Designing a minibinder for a CENP-V/GFA domain-containing protein

The target was a CENP-V/GFA domain-containing protein from Pleosporales, possibly a single domain of it.

Target sequence: MASPDFKPLTGHCICNTITYTLTARPLITHCCHCTYCQAETGSAFGLNTLIESYNFSITSTAQPLLANRPSPSAPDGSKHLVAYCPNKNCNTDIYSHYEANMTMVFVKAGSLDAESRKRVSPDVHIFASSKVPWMNLSGEAERGVKVYDHFYEHEDVWSTESLERRTKLRTWRAQQKVVGEDV

Starting binder: GFTDAEYIWLYSVKDALEMSDSVDDDTELARRIIARIMKHIDTWGMSDISESDRALLRRVTGRL

Structure prediction before any mutation:
């Protein structure tokens, strides 16, 4: 459910064929320093802002294409679905899903528009054990942002609001499976 | 030690099991296995994972 006082975050692919909106504050924004994110982005890290699927909407007439790509989490073929622009002269990646979890959207924060991007910053740095050596994260500590060699416990990082929303998402996901299976 | 990919997999398994309301025997066993693995990593920086445990974890999370 959208917050009545939240100004939506908006974004688009490079060519503007795909547009989208987040209608609630993100659950969390990850700056991931793992080598898969570096390869995927062609840069020093991946920046993903996480939100429930019911708080995320594609607003363009065109819909993104989905590609099942090798999972960064396991060589054993775990799912990683990436949504990207259907314009083959663009192909911007917009968001992804991991482990077939269609209820959580990992928005590629670089695809947010300029005004929305100013309102998003890392809440946590993960897989810093693989961080490029020329990047200095000391300023993140001054902002109170935790840096992990690998990953974290949700209770240590997620806000109270985001933890409550995680519980609601778990319940909603269970309700969706029951409805789908009963049909 | 584990690669980034192996750590990512283990934490994704942990999250999937936390987010599931399933109470069947295999899911509960998977929860115990992942908890033991995470405790070993916290304590020793490393854990052995048997092929049967890997297969169970993949099977359970694949159906969640």
């Amino acid at each position: 459910m959208a917050s009545p006082d939240f100004k939506p975050l908006t974004g688009h692919c490079i060519c503007n064929t795909i547009t989208y909106t987040l209608t609630a504050r993100p659950l969390i924004t990850h700056c991931c320093h793992c080598t898969y994110c570096q390869a995927e982005t062609g840069s020093a890290f991946g920046l993903n802002t996480l939100i429930e699927s019911y708080n995320f909407s594609i607003t363009s007439t065109a819909q993104p294409l989905l590609a099942n790509r090798p999972s960064p989490s396991a060589p054993d073929g775990s799912k990683h679905l990436v949504a990207y622009c259907p314009n083959k002269n663009c192909n911007t990646d917009i968001y992804s899903h991991y482990e077939a979890n269609m209820t959580m959207v990992f928005v590629k924060a670089g695809s947010l528009d300029a005004e929305s991007r100013k309102r998003v910053s890392p809440d946590v740095h993960i897989f810093a054990s693989s961080k490029v050596p020329w990047m200095n994260l000391s300023g993140e500590a001054e902002r109170g942002v935790k840096v992990y060699d690998h990953f974290y416990e949700h209770e240590d990082v997620w806000s109270t609001e985001s933890l409550e929303r995680r519980t609601k998402l778990r319940t909603w996901r269970a309700q969706q499976k029951v409805v789908g299976e009963d049909v | 030690g584990f690669t980034d990919a192996e750590y990512i997999w283990l934490y994704s398994v942990k999250d999937a099991l936390e987010m599931s309301d399933s109470v069947d025997d295999d899911t509960e066993l998977a929860r115990r296995i992942i908890a033991r693995i995470m405790k070993h990593i916290d304590t020793w920086g490393m854990s052995d994972i048997s092929e049967s445990d890997r297969a169970l974890l993949r099977r359970v999370t694949g159906r969640l």

All structures and outcomes here are computed predictions, and none has been tested by experiment.

Round 1. Valine in place of Thr61 and histidine in place of Gly62, both in the binder's third helix, were predicted to strengthen binding. Neither original residue had a steady contact with the target. Val61 only grazed the target's Glu99 and His62 formed no lasting contact, so the interface offered little explanation. Neither mutation could be credited alone, and both were carried forward.

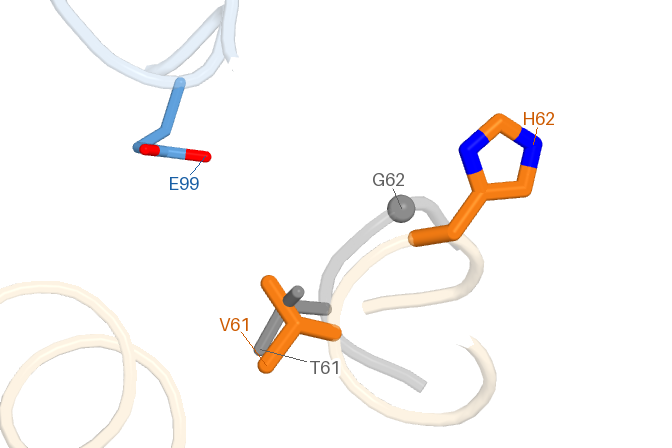
Valine in place of Thr61 and histidine in place of Gly62, with target Glu99; old side chains are gray, new ones orange and target residues blue. Each close-up shows one of several predicted models, with close polar atoms joined by dashes; a bond that most other predictions lack is treated as absent in the text.

Round 2. With leucine in place of Glu6 in the binder's first helix, predicted binding was greatly reduced. Glu6 had no steady partner, and leucine merely brushed the target's Pro75. Elsewhere some contacts formed, while binder Ile8 lost target Pro72 and binder Met19 lost target Arg166. These changes may have mattered, but the cause was unclear. Glu6 stayed.

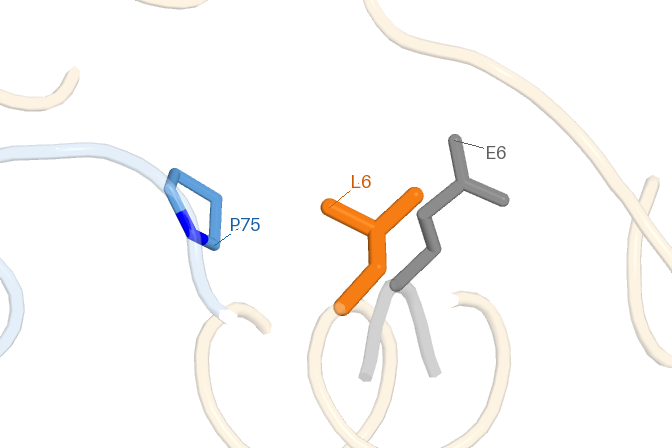
Leucine in place of Glu6, with target Pro75.

Round 3. The variant with glutamate in place of Ile8 and tyrosine in place of Lys14, both in the first helix, was expected to bind far less avidly than the best design so far. It could not be placed reliably on the target. Ile8 had nestled against the target's Cys34, Pro72, Ser73 and Phe127, a largely nonpolar patch probably ill suited to a charge. Lys14 had formed a salt bridge with target Glu153, which tyrosine cannot do. Either mutation could have been responsible, and both were dropped.

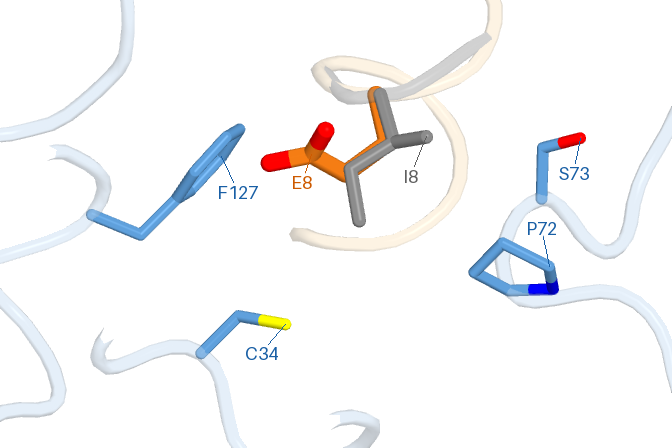
Glutamate in place of Ile8, laid onto the earlier pose, with target Cys34, Pro72, Ser73 and Phe127.

Round 4. Valine in place of Met19, at the end of the first helix, seemed to diminish predicted affinity sharply. No dependable binding arrangement emerged. Methionine had lain against Arg166, Leu169 and Arg170 on a target helix, where its long, flexible side chain could meet leucine and the arginines' hydrocarbon stems. Short, branched valine probably lacked that reach. Met19 was retained.

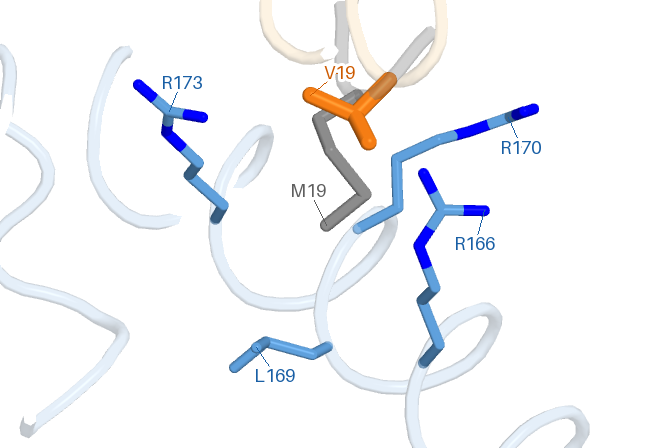
Valine in place of Met19, with target Arg166, Leu169, Arg170 and Arg173.

Round 5. Proline in place of Ile8, with arginine in place of Lys14, fell far short of the best design so far in the predictions. Arginine preserved the salt bridge to target Glu153. The binder shifted, however, and Pro8 met the target's Cys34, Tyr36 and Tyr98, leaving Pro72, Ser73 and Phe127. Proline lacks the backbone hydrogen that a helix uses for bonding, making it the likelier cause, though it was not tested alone. Neither mutation was kept.

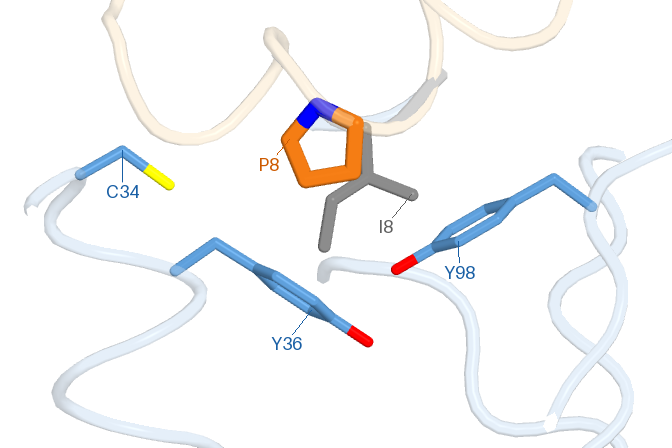
Proline in place of Ile8, with the old binder laid onto the new pose, and target Cys34, Tyr36 and Tyr98.

Round 6. With threonine in place of Ile8 and valine in place of Tyr11, modelled engagement of the target waned severely. The binder's position became uncertain. Threonine offered a smaller, more polar side chain to the patch around target Phe127, while valine removed the first-helix ring that had rested on target Phe151. Lost nonpolar packing at either site was a plausible reason, and the pair was discarded.

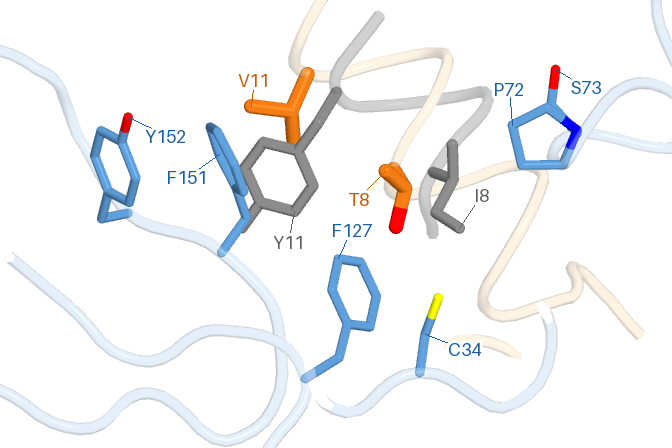
Threonine in place of Ile8 and valine in place of Tyr11, laid onto the earlier pose, with target residues including Pro72, Phe127 and Phe151.

Round 7. Phenylalanine in place of Glu6 left predicted binding about as it was. Like glutamate, the ring made no steady target contact. Its tolerance suggested that the result with leucine in round 2 was not simply due to losing a charge or adding a nonpolar group. The mutation was not adopted.

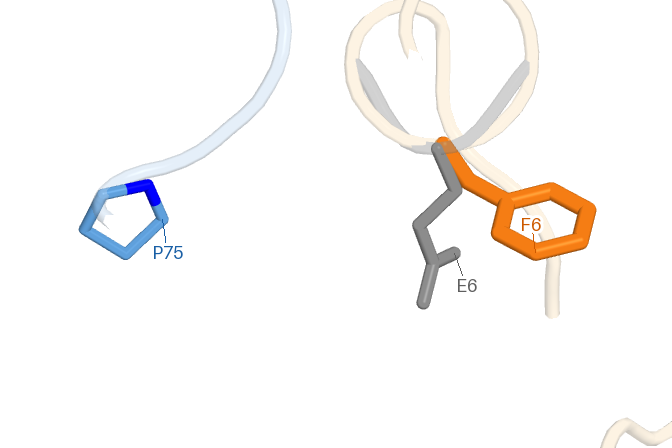
Phenylalanine in place of Glu6, with target Pro75.

Round 8. With arginine in place of Val61, computed binding was essentially unaltered. Where valine had only grazed target Glu99, arginine lay against it and formed a salt bridge. An exposed ion pair can cost as much in lost hydration and mobility as it returns, which may explain the result. Val61 remained.

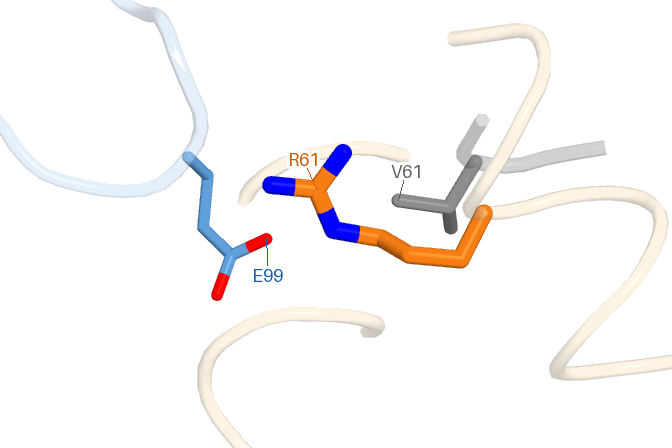
Arginine in place of Val61, with target Glu99.

Round 9. The variant with leucine in place of Tyr11 and lysine in place of Arg54 was predicted to bind much less avidly than the best design so far. No trustworthy complex was obtained. Arg54, in the third helix, had no steady target contact, and lysine kept its charge. Suspicion therefore fell on the loss of Tyr11's ring against target Phe151, although this pair could not settle the matter. Both mutations were dropped.

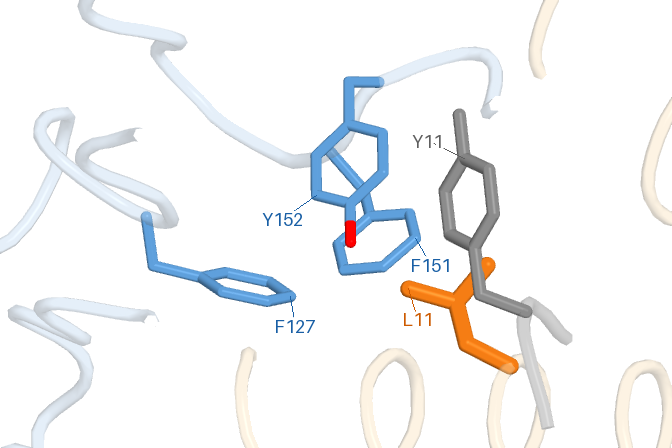
Leucine in place of Tyr11, with target Phe127, Phe151 and Tyr152.

Round 10. Phenylalanine in place of Tyr7 and serine in place of Asp15, both in the first helix, appeared to diminish modelled affinity. Phe7 still rested on the target's Phe127 and His150, as tyrosine had. Serine gave up aspartate's salt bridge and hardly reached target Arg166. That lost charge pairing was the more evident explanation, though tyrosine's missing hydroxyl might also have counted. Neither mutation was retained.

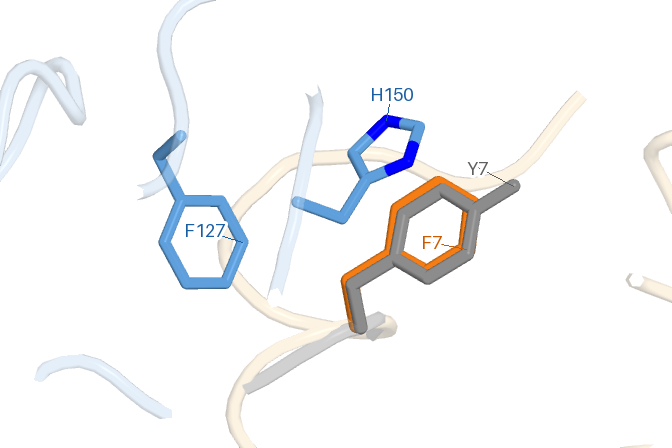
Phenylalanine in place of Tyr7, with target Phe127 and His150.

Round 11. Tyrosine in place of Lys14, with valine in place of Met19, greatly underperformed the best design so far in predicted binding. The variant had no reliable placement. It removed both the charge facing target Glu153 and the long side chain against target Arg166, Leu169 and Arg170. Since Val19 alone had been very damaging, little could be learned about Tyr14. The pair was set aside.

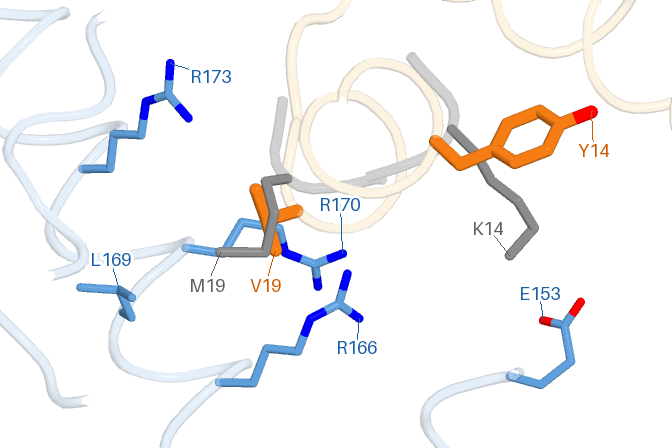
Valine in place of Met19 and tyrosine in place of Lys14, laid onto the earlier pose, with target Glu153, Arg166, Leu169, Arg170 and Arg173.

Round 12. With serine in place of Asp4 and histidine in place of Tyr7, early in the first helix, computed engagement dropped steeply. Serine kept aspartate's hydrogen bonds to target Ser130 and the Thr35 backbone, but lost contact with Phe127. Histidine kept tyrosine's contact with Phe127 but lost His150. The binder shifted, and its Ile8 left target Pro72. New hydrogen bonds apparently did not make up for the altered packing, and neither mutation was kept.

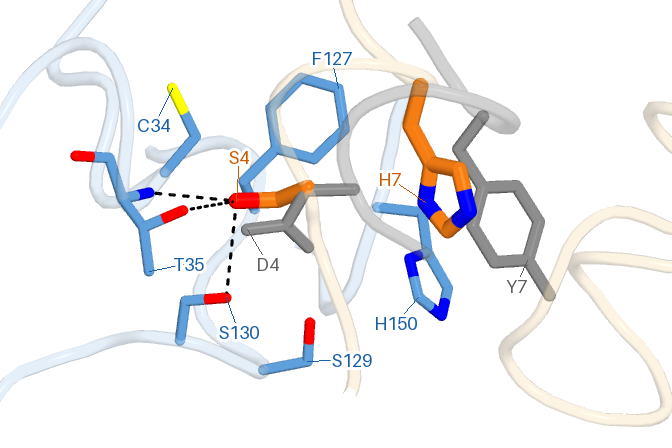
Serine in place of Asp4 and histidine in place of Tyr7, with target residues including Thr35, Phe127, Ser130 and His150.

Round 13. Aspartate in place of Arg36, in the binder's second helix, strengthened predicted binding. Neither side chain had a steady target contact. Elsewhere, binder Ala5 and Trp9 settled against target Ala74, with Ala5 adding a backbone-to-backbone hydrogen bond, while binder Asp4 lost its contacts with target Cys34 and the Thr35 backbone. The charge reversal presumably acted indirectly, by a route the contacts did not reveal. Asp36 was carried forward.

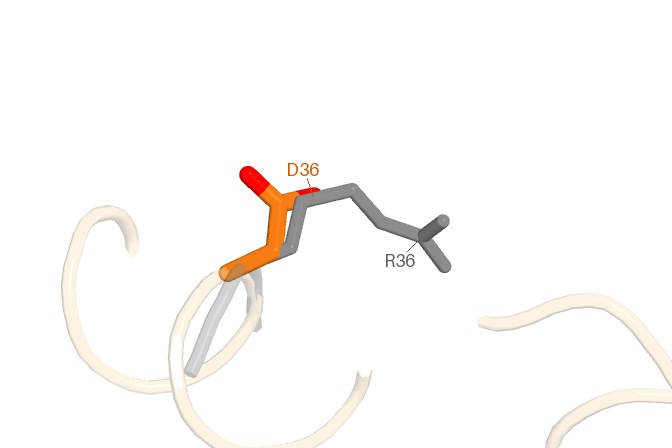
Aspartate in place of Arg36, with no target residue near enough to draw.

Round 14. With leucine in place of Tyr11 and glutamate in place of Asp21, predicted binding was much reduced. Asp21, in the loop after the first helix, had only skimmed the target's Arg170 and Ala174; the longer glutamate lay against both and formed a salt bridge with Arg170. Leucine reached target Phe127 as well as Phe151, but binder Ala5 lost its backbone bond to target Ala74. The added contacts evidently did not compensate, and both mutations were dropped.

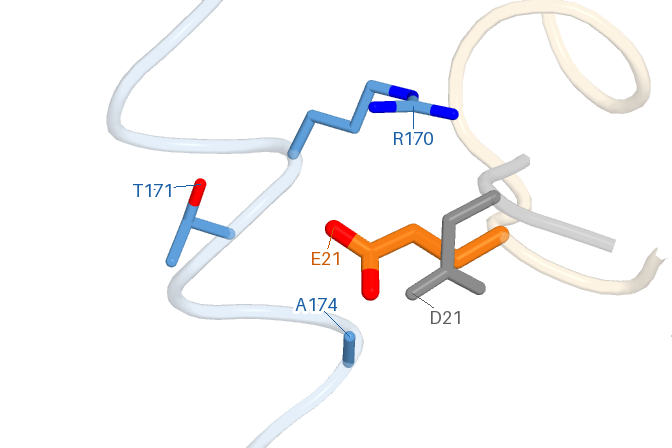
Glutamate in place of Asp21, with target Arg170, Thr171 and Ala174.

Round 15. The variant with only leucine in place of Tyr11 was expected to bind far less avidly than the best design so far. Leucine again touched target Phe127 and Phe151, but the binder shifted: Ala5 lost its bond to target Ala74, Trp9 left that residue, and Ile8 left target Ser73. This mutation was thus enough to account for rounds 9 and 14. Together with round 6, it suggested that a broad aromatic ring seated the helix better than an aliphatic group. Tyr11 stayed.

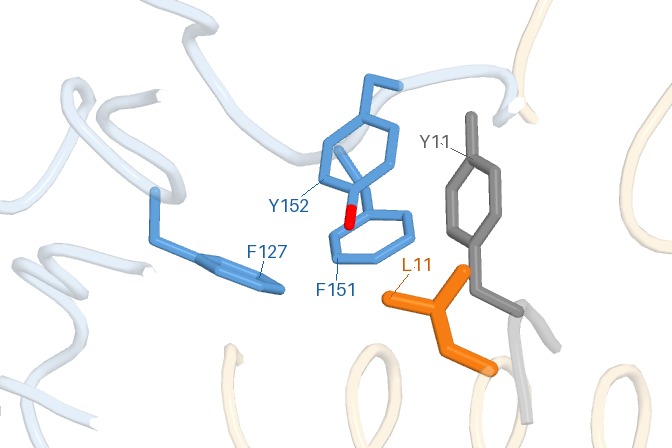
Leucine in place of Tyr11, with target Phe127, Phe151 and Tyr152.

Round 16. Aspartate in place of Glu18 in the first helix, with arginine in place of Ser20 in the following loop, seemed to lower predicted affinity. Aspartate kept the salt bridge to target Arg166 and escaped the like charge of Glu153, but lost Glu18's backbone hydrogen bond to Arg170. Arg20 kept serine's backbone bond to Arg170, while bringing positive charge toward a basic helix. Binder Leu64 also lost its backbone bonds to target Arg173 and Lys177. The mutations' effects could not be separated, and neither was kept.

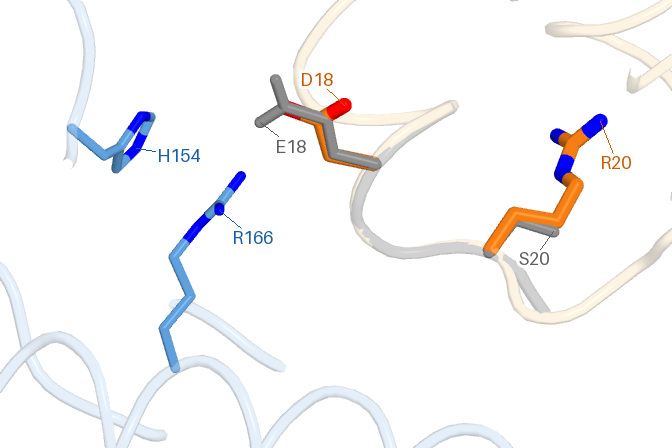
Aspartate in place of Glu18 and arginine in place of Ser20, with target His154 and Arg166.

The best design overall came from round 13 and carried Asp36, Val61 and His62. It was predicted to bind far better than the starting binder, with a confidently modelled interface.

Final binder: GFTDAEYIWLYSVKDALEMSDSVDDDTELARRIIADIMKHIDTWGMSDISESDRALLRRVVHRL

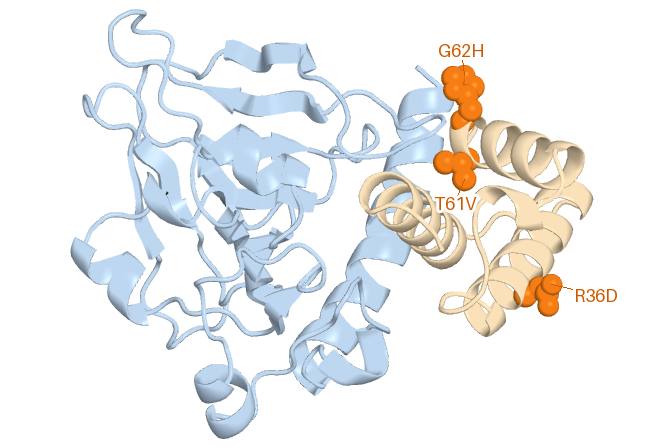
The final complex, with the target pale blue, the binder pale orange and the side chains that differ from the start as orange spheres.

Against this target, the predictions favored an interface carried by the binder's first helix. The firmest preferences, from single mutations, were for aromatic Tyr11 against target Phe151 and long, nonpolar Met19 against target Arg166, Leu169 and Arg170. Paired mutations more tentatively supported nonpolar Ile8 against target Pro72, Ser73 and Phe127, a large ring at position 7 against Phe127 and His150, and Asp4 by Ser130. They were also consistent with acidic residues at positions 15 and 18 facing target Arg166, and a basic one at position 14 facing Glu153.

The predicted gains came at positions 36, 61 and 62, with little or no direct contact, and an added salt bridge was no guarantee of improvement. The predictions favored avoiding leucine at positions 6 and 11, valine at 19 and, less certainly, proline or a polar side chain at 8.